# A minibinder against a stress-response A/B barrel protein

The target was a stress-response A/B barrel domain-containing protein from Chloroflexota: MIRHIFLGKARAEATPEQLEELCAAWRSLVGQVPGLRSLVAGRNISPRDQQYTVALVADLDDMEAWERYMQHPAHVAISQRLTSKLIQSDGRAMVQLVMEGQ

The starting design was a 76-residue minibinder: SLKAEIIYELETAIDMLDQMLMFLDEKEAHREDLIQASGGKNKKAIKEYYEVREAKPTTRAQIKALKALLKAVKAL

All structures and binding outcomes described here were computed, and none was measured in an experiment.

The site lay mostly on target helices, with R92 and M94 contributed by a strand, and the binder met it with its first helix. At one end, binder D15 and M16 engaged target S79, Q80, S84 and R92. In the middle, binder M22, F23 and E26 covered target W66, E67, M70, Q71 and M94. Farther along, binder K27, H30 and R31 met target M63 and E67.

Each mutant was compared with the current lead, the best design up to that point.

## Along the binder's first helix

The T12S mutant was predicted to bind far less tightly than the starting design. Binder T12 had only grazed target Q80, S84 and K85, yet with serine the binder could not be placed reliably. Serine lacks threonine's methyl group, so even a little nonpolar surface may have mattered here.

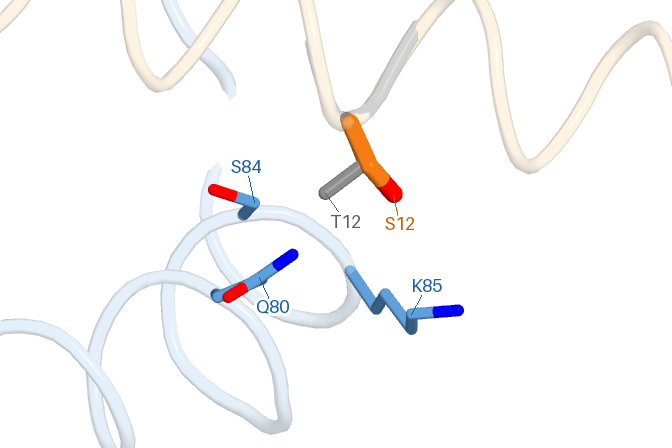
T12S laid onto the earlier pose, with the old side chain in gray, the new one in orange and target Q80, S84 and K85 in blue. Only one of the repeated predictions is pictured each time, with dashes for its possible hydrogen bonds; some don't hold up in repeat predictions, and the text doesn't count them.

F23Q brought a large loss in predicted affinity. The binder's F23 ring had rested against target W66, E67, M70 and Q71, and the mutant had no dependable pose. A flexible, polar amide was probably a poor substitute for a broad hydrophobic ring beside tryptophan and methionine.

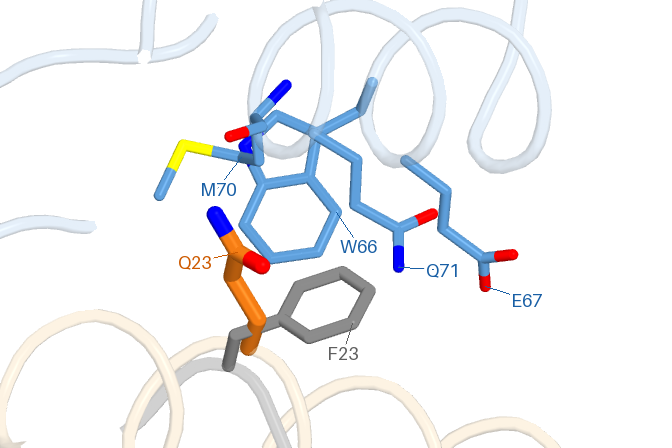
F23Q overlaid on the earlier pose, with target W66, E67, M70 and Q71.

With M22Q and E26D together, the binder likely ranked far below the current lead. Binder M22 had lain against target M94, and binder E26 against target W66, but the new contacts were uncertain. One mutation added polarity and the other shortened a side chain, so either could have spoiled the packing.

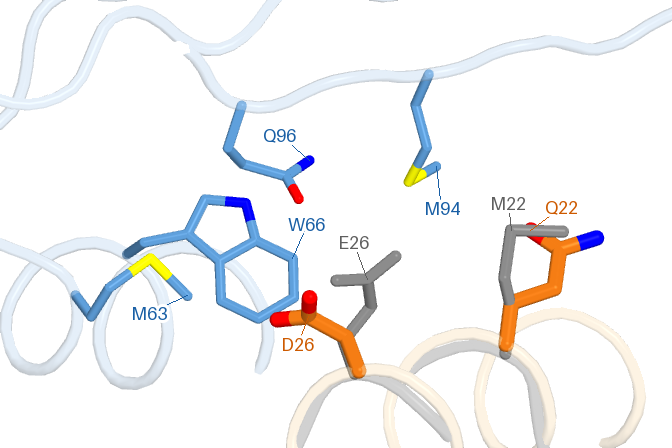
M22Q and E26D overlaid on the earlier pose, with target M63, W66, M94 and Q96.

The double mutant carrying E26H and R31E was expected to bind much more weakly, and it gave no trustworthy complex. Binder R31 had formed a salt bridge with target E67, so glutamate may have turned attraction into repulsion. That effect could not be separated from placing histidine beside target W66.

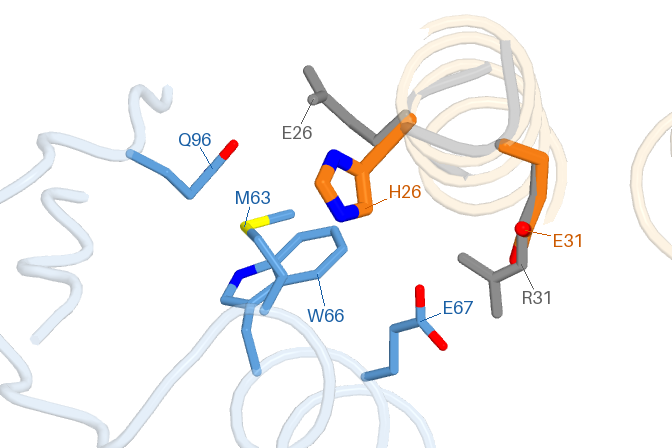
E26H and R31E overlaid on the earlier pose, with target M63, W66, E67 and Q96.

Combining T12I with M20Y gave a gain in predicted affinity. Binder I12 packed against target S84 and K85, which threonine had only skimmed, while binder Y20 brushed target Q71 where methionine had made no lasting contact. The larger nonpolar side chain at position 12 plausibly helped, although neither mutation was tested alone. Both were carried forward in the new lead.

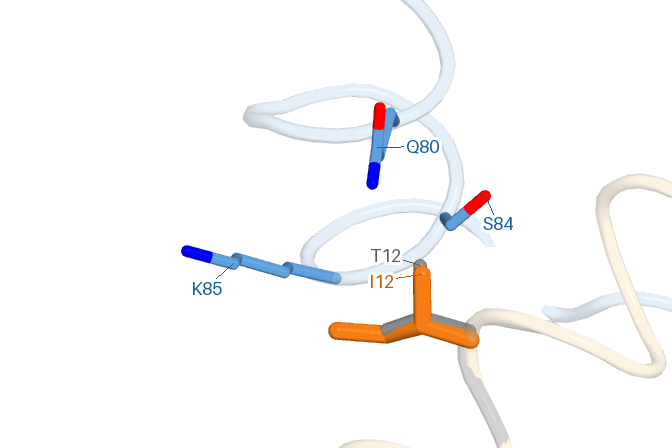
T12I beside target Q80, S84 and K85.

## The center of the site, around target M70

With F23G, the binder likely fell far below the current lead, and its position on the target became uncertain. Glycine removed the whole side chain that had met target W66, E67, M70 and Q71, and it may also have loosened the helix.

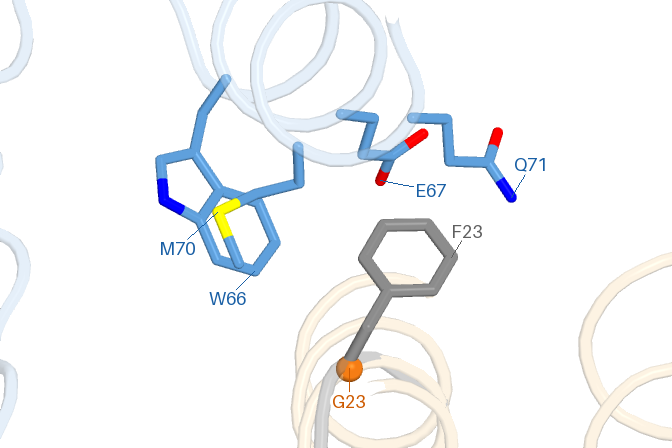
F23G overlaid on the earlier pose, with target W66, E67, M70 and Q71.

The Q19R mutant was predicted to bind far less tightly. Binder Q19 had made glancing contact with target S79, S84 and R92, whereas arginine yielded no reliable pose. The longer, positive side chain may have been crowded there, or repelled by target R92.

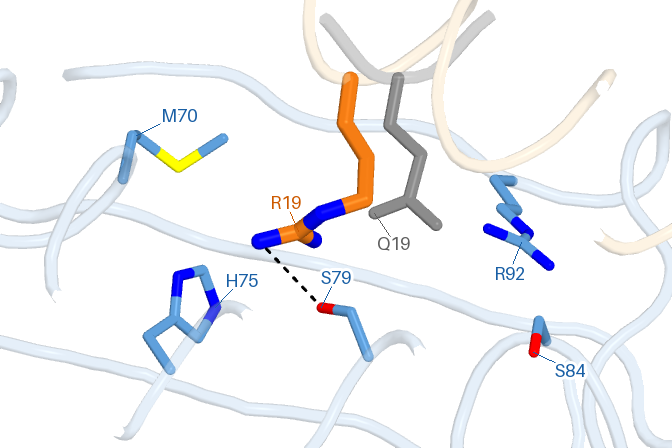
Q19R among target M70, H75, S79, S84 and R92.

F23K caused a steep drop in computed affinity, with no convincing arrangement to replace the ring's contacts. Lysine might in principle have paired with target E67, but a charged, flexible chain apparently could not stand in for aromatic packing against target W66 and M70.

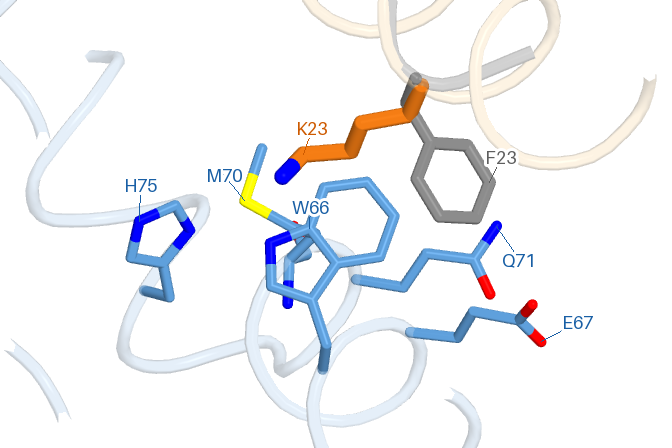
F23K overlaid on the earlier pose, with target W66, E67, M70, Q71 and H75.

## Near target K85 and Q71

With Y8D, the binder likely ranked above the current lead. Binder Y8, early in the first helix, had leaned on target K85, while D8 kept no steady contact. The contacts therefore did not explain the gain, though a negative charge near that lysine may have offered longer-range attraction. Y8D joined T12I and M20Y in the lead.

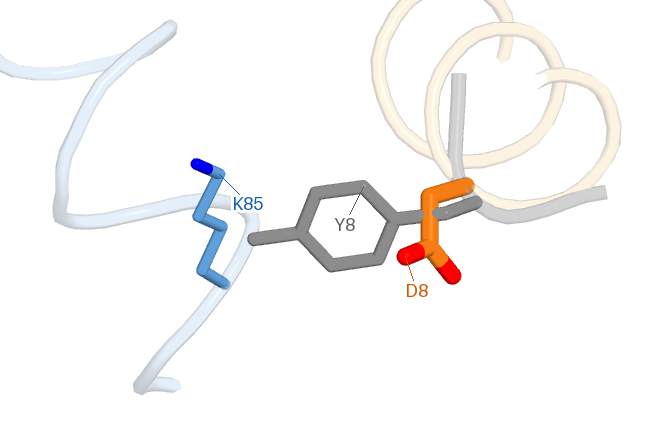
Y8D near target K85.

The Y20V mutant was expected to bind much less tightly. Binder Y20 had touched target Q71 only lightly, yet valine left the complex poorly defined. So slight a contact hardly accounted for the loss, and the weak helix-forming tendency of β-branched valine may have contributed.

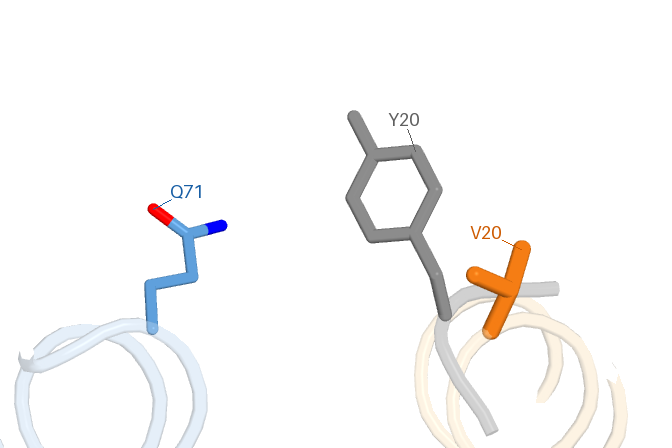
Y20V near target Q71.

F23Q, now made in the updated lead, again produced a large predicted loss of affinity. The ring's packing against target W66, E67, M70 and Q71 gave way to an uncertain pose, suggesting that gains elsewhere had not made it dispensable.

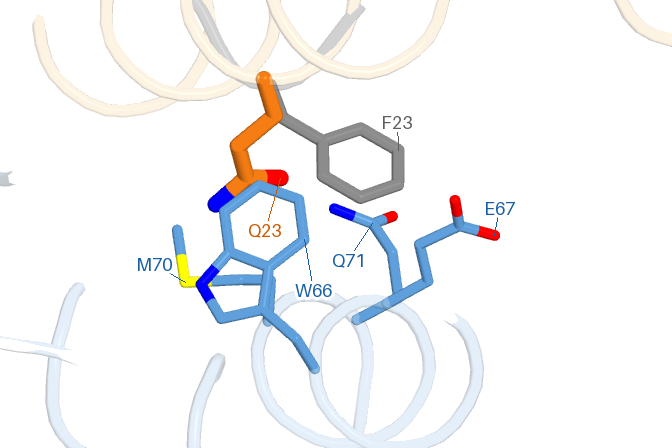
F23Q overlaid on the pose of the lead it was made from, with target W66, E67, M70 and Q71.

## The binder's second helix

With P57V, the binder likely ranked below the current lead. Neither proline nor valine made steady contact with the target from this second-helix position. Any effect was presumably indirect, perhaps through the way proline constrained the binder's backbone.

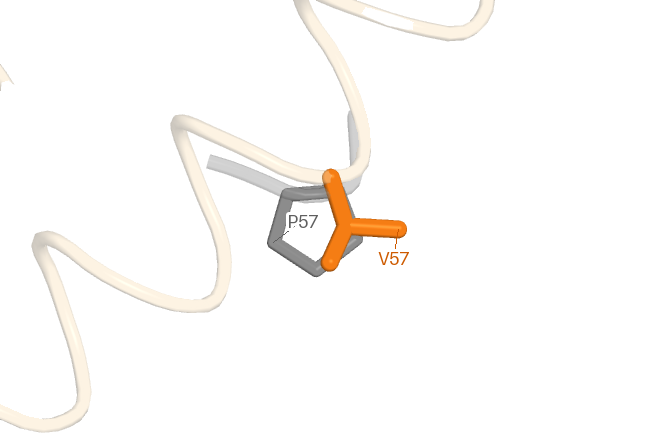
P57V, with no target residue near enough to be drawn.

## Around target W66, E67 and Q80

The E26V mutant was predicted to bind more tightly than the current lead. Both side chains packed against target W66, so the partner stayed the same while the chemistry changed. Compact, nonpolar valine probably suited the indole ring better than a charged carboxylate did. E26V was carried forward.

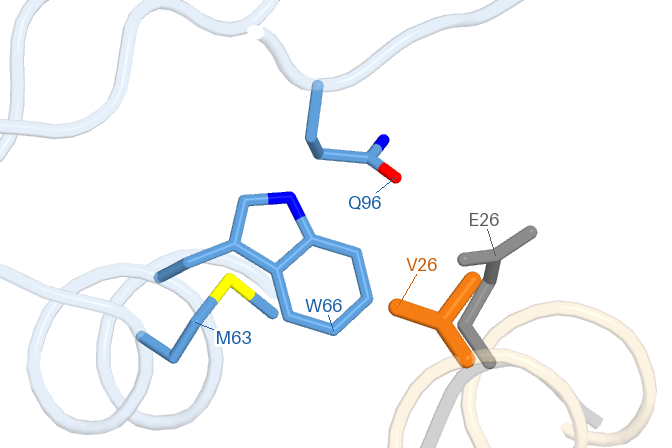
E26V beside target M63, W66 and Q96.

H30Y left predicted affinity about level. Tyrosine lay against target M63 as histidine had, suggesting that either ring could serve. Binder Y20 also settled against target Q71, with no clear net benefit, and the mutation was not kept.

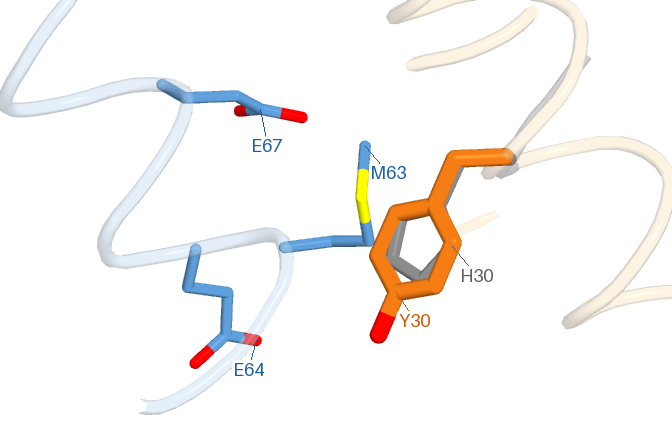
H30Y beside target M63, E64 and E67.

With V26S, the binder likely ranked far below the current lead. Serine still contacted target W66, but offered a hydroxyl and less nonpolar surface. Since glutamate, valine and serine all reached this tryptophan, the hydrophobic character of the contact seemed to matter more than its mere presence.

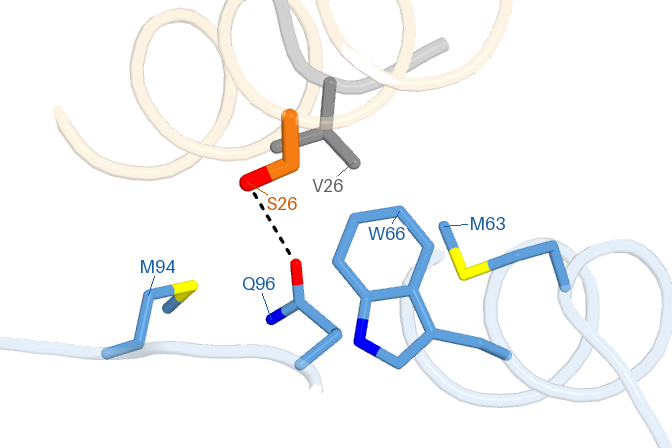
V26S beside target M63, W66, M94 and Q96.

The mutant combining M16S and R31M was expected to bind less tightly. Binder position 16 traded packing against target S79 and Q80 for a hydrogen bond to Q80, and position 31 went from a salt bridge with target E67 to a faint touch. Binder K27 gained a salt bridge to E67, but binder E48 brought a like charge close to the same residue. The new polar contacts apparently did not repay these costs, although neither mutation could be blamed alone.

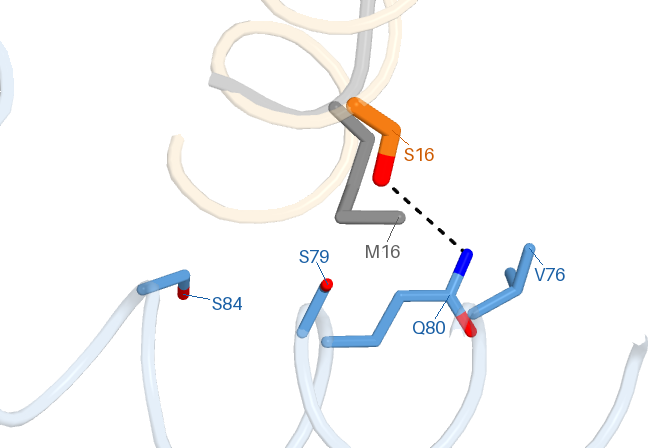
M16S beside target V76, S79, Q80 and S84.

## The interface as a whole

The best design carried Y8D, T12I, M20Y and E26V, and was predicted to bind far better than the start: SLKAEIIDELEIAIDMLDQYLMFLDVKEAHREDLIQASGGKNKKAIKEYYEVREAKPTTRAQIKALKALLKAVKAL

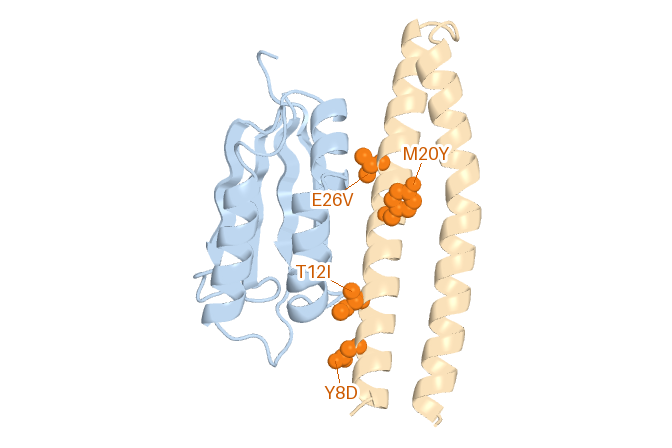
The final complex, with the target in pale blue, the binder in pale orange and the side chains that differ from the start as orange spheres.

The predictions favored a helix with a hydrophobic center. Binder F23 covered target W66, E67, M70 and Q71, with nonpolar V26 also on W66 and binder M22 on target M94. On either side, binder I12 and M16 packed along the target stretch from S79 to K85, and histidine or tyrosine at binder position 30 met target M63. Tyrosine was preferred to valine at binder position 20, and aspartate to tyrosine at position 8.

Polar contacts completed the confidently modelled interface. Binder D15, which was never varied, formed a hydrogen bond with target S84 and a salt bridge with target R92. Binder Q19 rested on target M70 and hydrogen-bonded to target S79, while binder R31 paired with target E67.

The predictions argued against replacing binder F23 with a polar or charged side chain or with glycine, and against serine at 12 or 26, arginine at 19 and valine at 57. They also favored keeping binder M16, M22 and R31, though less firmly, because those residues changed only in double mutants.